# A helical minibinder against the polymeric immunoglobulin receptor

The binder covers two loops and a neighbouring stretch of β-sheet on an Ig-like V-type domain of the rabbit polymeric immunoglobulin receptor.

Target: PSSIFGPGEVNVLEGDSVSITCYYPTTSVTRHSRKFWCREEESGRCVTLASTGYTSQEYSGRGKLTDFPDKGEFVVTVDQLTQNDSGSYKCGVGVNGRGLDFGVNVL

Starting design, 87 residues: NLLKLFDDEDDELDDEDKKHIEDVKKRLKKSKSKPFKKLKKKHRKEADKLVEEAKDKRSPEEMKKFKQSAFLMVLAASLKYNKELQQ

Structure prediction before any mutation:
Amino acid sequence: PSSIFGPGEVNVLEGDSVSITCYYPTTSVTRHSRKFWCREEESGRCVTLASTGYTSQEYSGRGKLTDFPDKGEFVVTVDQLTQNDSGSYKCGVGVNGRGLDFGVNVL
Amino acid sequence: NLLKLFDDEDDELDDEDKKHIEDVKKRLKKSKSKPFKKLKKKHRKEADKLVEEAKDKRSPEEMKKFKQSAFLMVLAASLKYNKELQQ
Repeated sequence: PSSIFGPGEVNVLEGDSVSITCYYPTTSVTRHSRKFWCREEESGRCVTLASTGYTSQEYSGRGKLTDFPDKGEFVVTVDQLTQNDSGSYKCGVGVNGRGLDFGVNVL
Repeated sequence: NLLKLFDDEDDELDDEDKKHIEDVKKRLKKSKSKPFKKLKKKHRKEADKLVEEAKDKRSPEEMKKFKQSAFLMVLAASLKYNKELQQ
């Protein structure tokens, strides 16, 4: 099984909010590491929308990432969803796109 | 050299990723203590378990990238604990 786990797919309606929980092993290494939520581009880049201590301009006022290291999970909340939020995302620990992550499709 | 981690060109990393990596490298240059080396060894063992659990599901190229991210995590965790011990 994957070391990082979350929902593979979330379905949202225009104007709604979504809460995405991603789980990671509760080790001292992962406890203190960067957690991220990024959106995959066609180029292969995964652009960070939120990470530990960071919120992108795109999510300003409507999105955040909250880490719960004692439970081994972090939660991404995104409000005011539109069709532009549909896409392929990754949540994970460490560096974007380096394999300690889980893919989430937002429909 | 540990400071060469992610020095190779990689256009897949975004600006926030790169900033995180550079912050770890800068903090690493400031650390010179024996407790840091002990913490690094401990965290390396935990990271090795993560790598082993991922092994059957990833190609060799994906595992190389995974190990790089895992090593950065080891450094970051070790720097965090070392700072706390020096306070």

At the start, binder helix 1 and the loop before it face target Arg34, Thr48 and Asn96. Helix 2 meets target Ser28 and Val29, while helix 3 crosses target His32 and the stretch from Val93 to Leu100. All structures and binding changes here are computed predictions, not laboratory measurements. Each step makes substitutions in the incumbent, the best design so far.

## Around target Arg98

Step 1. The K57M/S69Y pair is predicted to leave affinity about unchanged. In helix 3, binder Tyr69 still lies against target Val95 and Arg98 but lacks the serine's hydrogen bond to the Val95 backbone. Binder loop position 57 gives up only a glancing contact. Contacts elsewhere come and go, perhaps cancelling out, and the starting design stays.

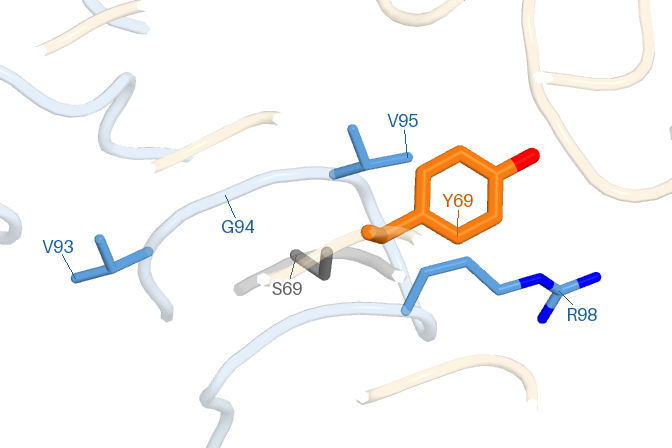
S69Y beside target Val95 and Arg98, with the old side chain gray, the new one orange and target residues blue. The close-ups each come from a single predicted structure, whose polar contacts are dashed; the text counts only contacts that most of the models share.

Step 2. The predicted effect of E12D/K80A is improved target engagement. Binder loop residue Glu12 only grazes target Gly44 to Cys46, whereas the shorter Asp12 forms a salt bridge with target Arg98. In helix 3, Ala80 keeps the lysine's contact with target His32 while shedding a positive charge. Either substitution could be responsible, and both carry forward.

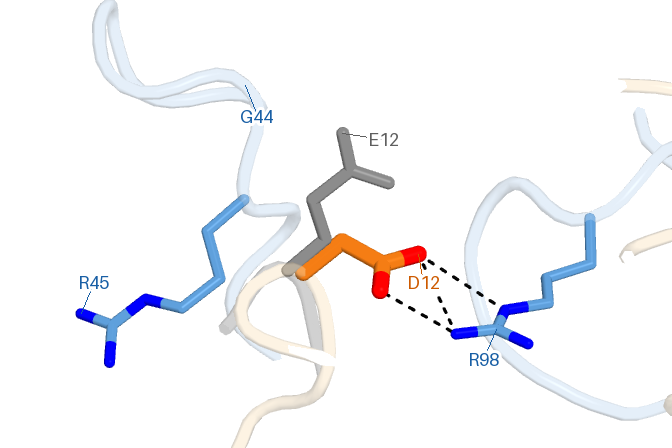
E12D with target Gly44, Arg45 and Arg98.

Step 3. S69A/A80K likely makes the binder looser than the incumbent, as modelled. Without a hydroxyl, binder Ala69 loses the hydrogen bond to target Val95, along with the packing there, and touches only Arg98. The restored Lys80 still meets target His32. This step cannot divide the cost between them, and neither is kept.

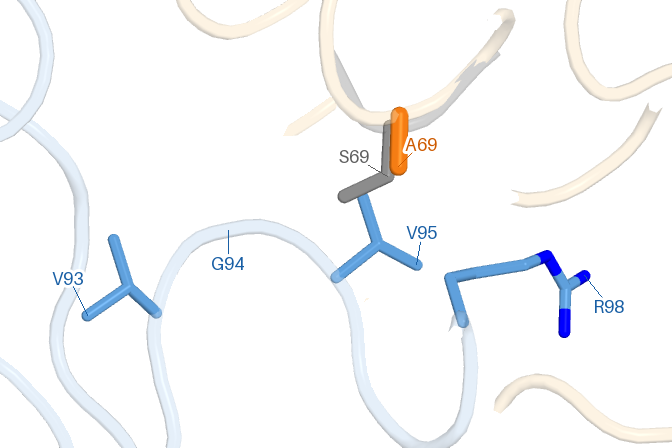
S69A with target Gly94, Val95 and Arg98.

## The target strand at Thr48

Step 4. The D14L substitution is predicted to compromise affinity. Binder loop residue Asp14 hydrogen-bonds to both the backbone and side chain of target Thr48. Leucine's side chain can do neither and rests against target Arg45 instead. Binder Asp17 also loses its salt bridge to target Arg34, suggesting that Asp14 helps position the start of helix 1. Asp14 stays.

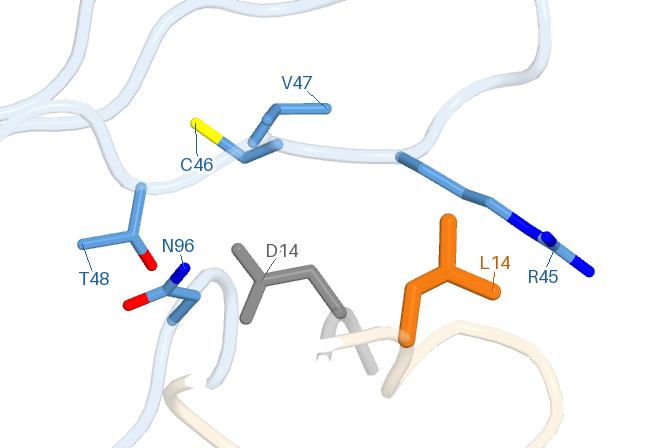
D14L with target Arg45, Val47 and Thr48.

## Binder helix 3 and the target loops

Step 5. With K65Y/Y81S, computed engagement falls below the incumbent's. Binder Tyr65 lies against target Arg98, as the lysine does. Further along helix 3, Tyr81 covers target Ser28 and His32, but the small Ser81 hardly reaches His32. That lost packing is a plausible cause, though it is not isolated, and the pair is dropped.

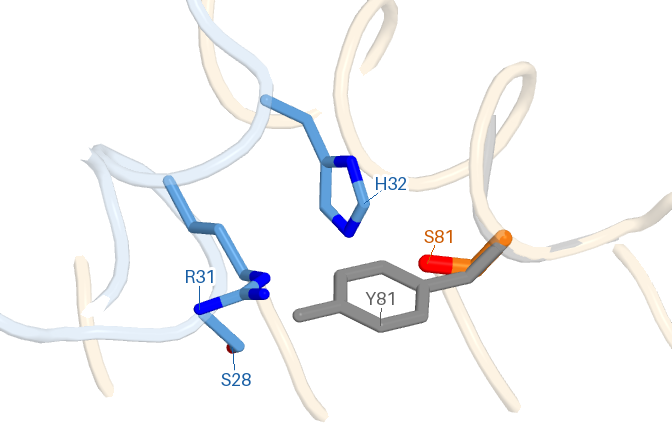
Y81S with target Ser28, Arg31 and His32.

Step 6. E16Y/Q68E/M73V is expected to make a far looser binder. The variant cannot be placed reliably, so only the old contacts offer clues. Binder Glu16 pairs with target Arg34, Gln68 hydrogen-bonds to target Arg98, and Met73 nestles among target Val29, Thr30, Ser33, Val93 and Gly94. Tyrosine lacks glutamate's charge and valine lacks methionine's reach, but any of the three may contribute. None is kept.

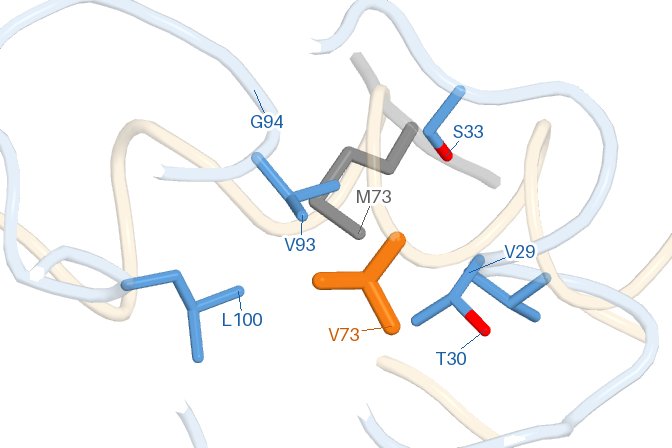
M73V laid onto the earlier design's pose, with target Val29, Ser33, Val93 and Gly94.

Step 7. The L50K/Y81N pair severely compromises predicted affinity and is discarded. Again the binding geometry is uncertain. Binder Leu50, in helix 2, only brushes target Leu100, so a charge there might instead disturb the binder's own packing. Asn81 removes the ring that covers target Ser28 and His32. Both explanations are tentative.

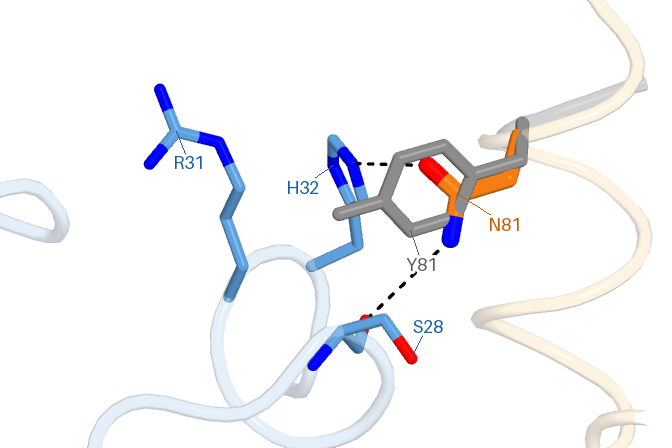
Y81N with target Ser28, Arg31 and His32.

## The target's arginines and their neighbours

Step 8. The modelled effect of D12F is reduced engagement. Binder Phe12 gives up the salt bridge to target Arg98 and settles against target Gly44 and Arg45. Although binder Glu9 picks up a bridge to Arg98, this apparently does not compensate. The single substitution supports keeping Asp12.

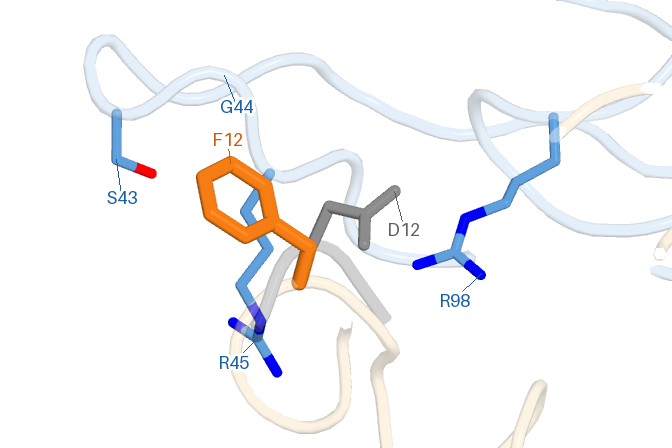
D12F with target Gly44, Arg45 and Arg98.

Step 9. S69A alone likely makes the binder neither tighter nor looser in the prediction. Binder Ala69 loses the hydrogen bond but still touches target Val95 and Arg98, so that bond looks dispensable here. The loss in step 3 therefore points to Lys80, alone or combined with Ala69. The incumbent retains Ser69.

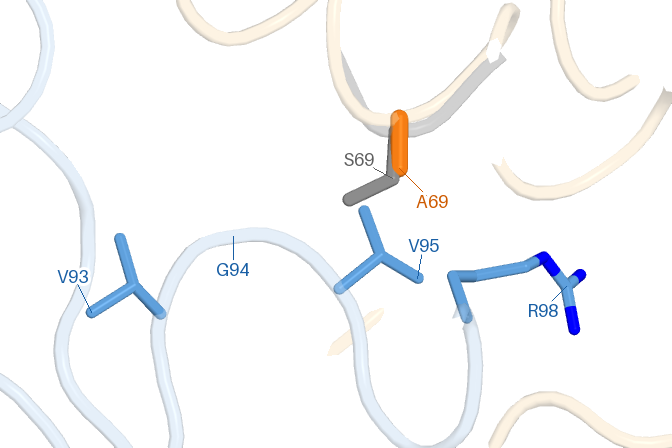
S69A with target Val93, Val95 and Arg98.

Step 10. The E16D substitution boosts predicted affinity and carries forward. In helix 1, Asp16 keeps the glutamate's salt bridge to target Arg34, hydrogen bond to Ser51 and packing against Thr48 and Tyr54. Nearby, binder Asp17 gains contact with target Val95, while binder Asp14 leaves target Val47. The shorter acid may seat the helix better, but the contacts do not settle this.

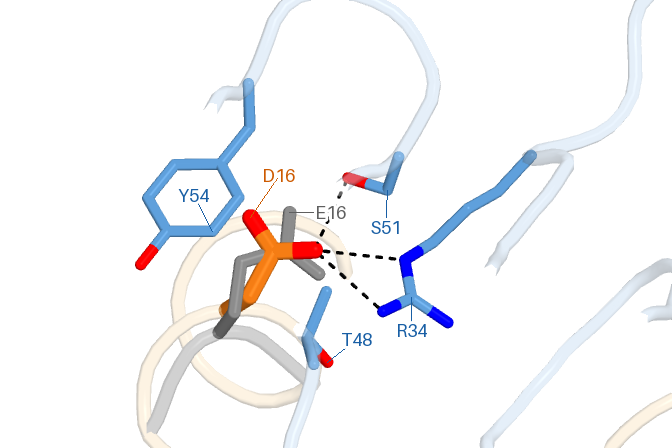
E16D with target Arg34, Thr48, Ser51 and Tyr54.

## From target His32 to Val95

Step 11. For L28Y/Y81E/N82L, predicted engagement improves, and all three join the incumbent. Binder Tyr81 by now has no persistent target contact, whereas Glu81 lies against target His32, which binder Ala77 also reaches. Binder positions 28, in helix 1, and 82, in helix 3, hold no lasting target contact before or after. They could act through the fold, so Glu81 cannot take sole credit.

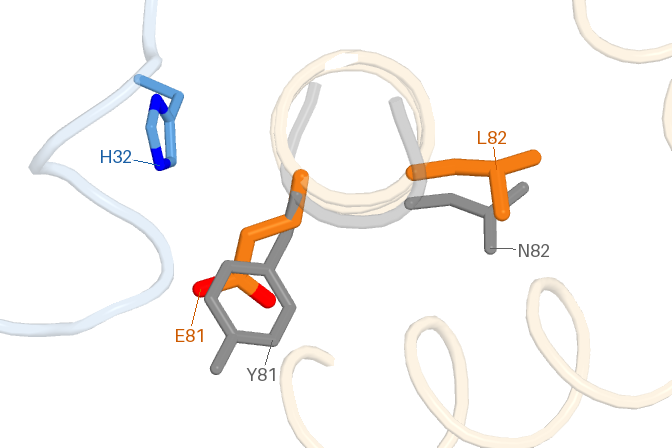
Y81E/N82L with target His32.

Step 12. K57N/L72H is predicted to make the binder far looser. Binder position 57 stays clear of the target. In helix 3, Leu72 only skims target Val95, but His72 presses against it, and binder Ser69 loses its packing there. A polar ring may suit this nonpolar spot poorly, though the contacts hardly explain so large a drop. The incumbent stands.

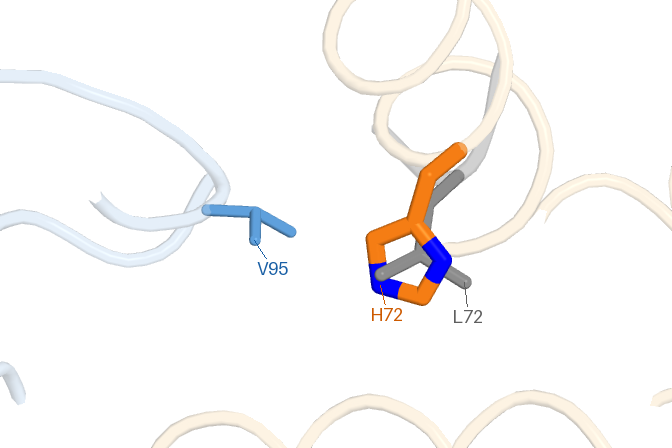
L72H with target Val95.

## Across the face, from target Arg34 to Leu100

Step 13. The D12F/D16E/A80K combination compromises computed affinity and is set aside. Binder Phe12 trades the bridge to target Arg98 for contact with Gly44, and binder Asp10 loses its own bridge to that arginine as Glu9 gains one. Binder Glu16 and Lys80 keep their predecessors' partners. The direction agrees with steps 3, 8 and 10, although each substitution's share is unknown.

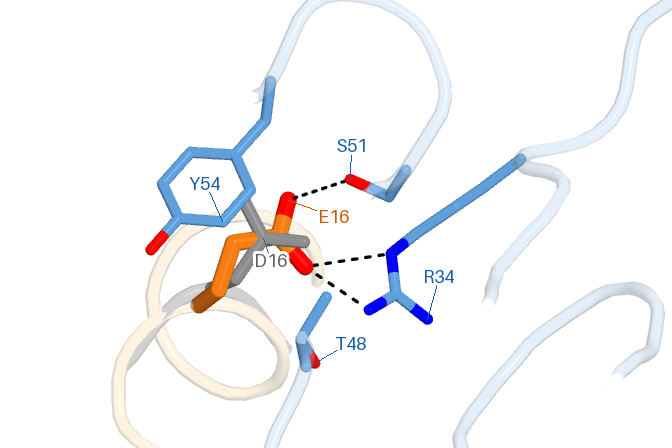
D16E with target Arg34, Thr48, Ser51 and Tyr54.

Step 14. The predicted effect of S69P is sharply reduced engagement. Binder Pro69 touches target Val95 and Arg98 without the hydrogen bond, but so do the tolerated alanine and tyrosine. The likelier cause is distortion of helix 3, since proline lacks the backbone NH that a helix uses for its own hydrogen bonds. Ser69 stays.

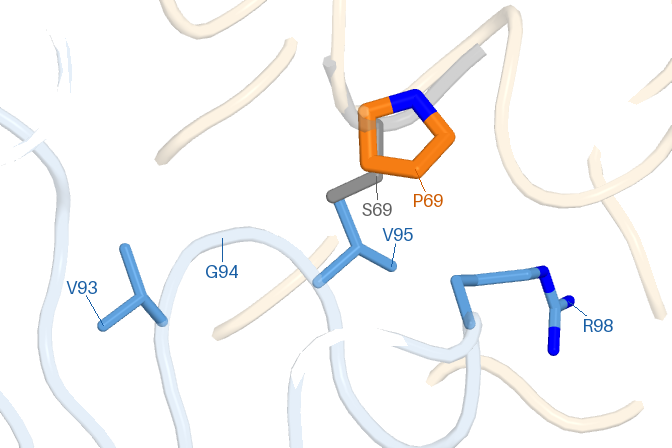
S69P with target Gly94, Val95 and Arg98.

Step 15. D10E/F66W likely loosens binding, as modelled. Binder loop residue Asp10 bridges to target Arg98, while Glu10, despite its equal charge, finds no stable partner and binder Glu9 takes over. In helix 3, Trp66 covers target Gly99 and Leu100 as Phe66 does, but binder Ser69 loses packing against target Val95. Either acid length or ring bulk could matter, and neither substitution is kept.

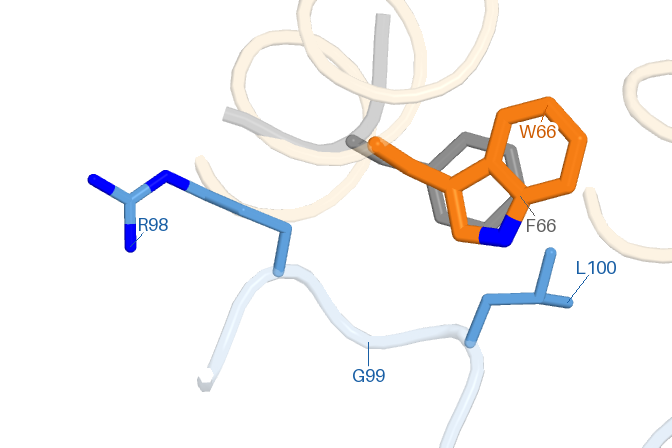
F66W with target Arg98, Gly99 and Leu100.

Step 16. The S69A/A80K/E81Q combination lowers predicted affinity and is not adopted. Binder Ala69 loses the hydrogen bond to target Val95, Lys80 still touches target His32, and Gln81 drifts almost out of contact with it. Because S69A alone is neutral in step 9, suspicion falls on the more positive charge at binder positions 80 and 81.

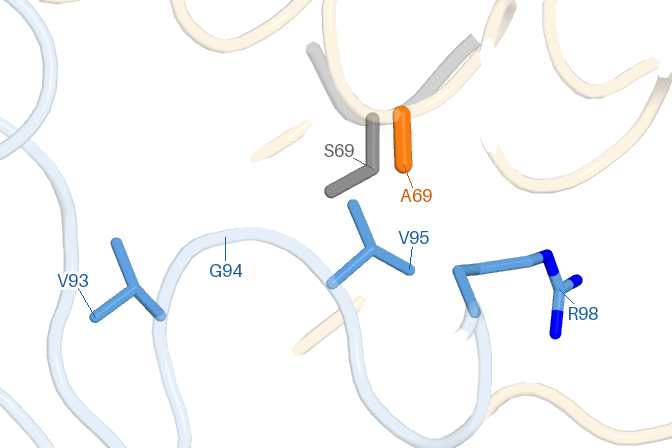
S69A with target Gly94, Val95 and Arg98.

## The whole interface

The best design is the incumbent from step 11, carrying E12D/E16D/L28Y/K80A/Y81E/N82L. Its predicted binding is far better than the starting design's, and its interface is modelled with confidence.

Final design: NLLKLFDDEDDDLDDDDKKHIEDVKKRYKKSKSKPFKKLKKKHRKEADKLVEEAKDKRSPEEMKKFKQSAFLMVLAASLAELKELQQ

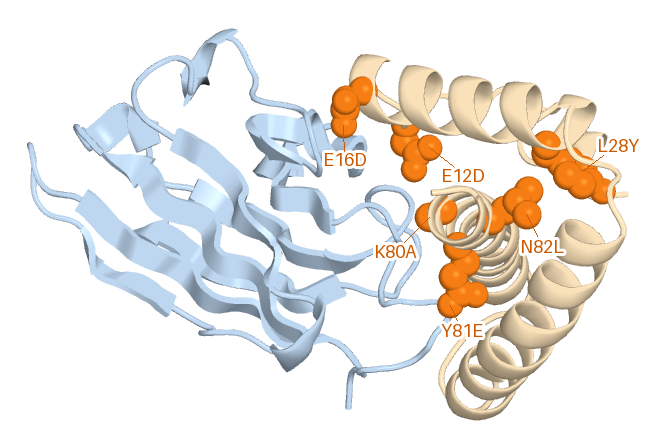
The final complex, with the target pale blue, the binder pale orange and side chains that differ from the start as orange spheres.

The predictions favor short acidic side chains facing the target's arginines: binder Asp10 and Asp12 at target Arg98, and binder Asp16 and Asp17 at target Arg34. Between them, binder Asp14 hydrogen-bonds to target Thr48. Single substitutions support aspartate over phenylalanine at 12, leucine at 14 and glutamate at 16.

Along helix 3, the favored design places Phe66 on target Gly99 and Leu100, and the long, flexible Met73 between target Val29 and Val93, though neither is tested alone. Binder position 69 accepts serine, alanine or tyrosine. Beside target His32, the predictions lean toward a small Ala80 and an acidic Glu81, on evidence from combined substitutions.

The predictions argue against hydrophobic replacements for the binder's loop aspartates at 12 and 14, and strongly against proline at 69. With less certainty, they also disfavor lysine at binder positions 50 and 80, histidine at 72 and valine at 73.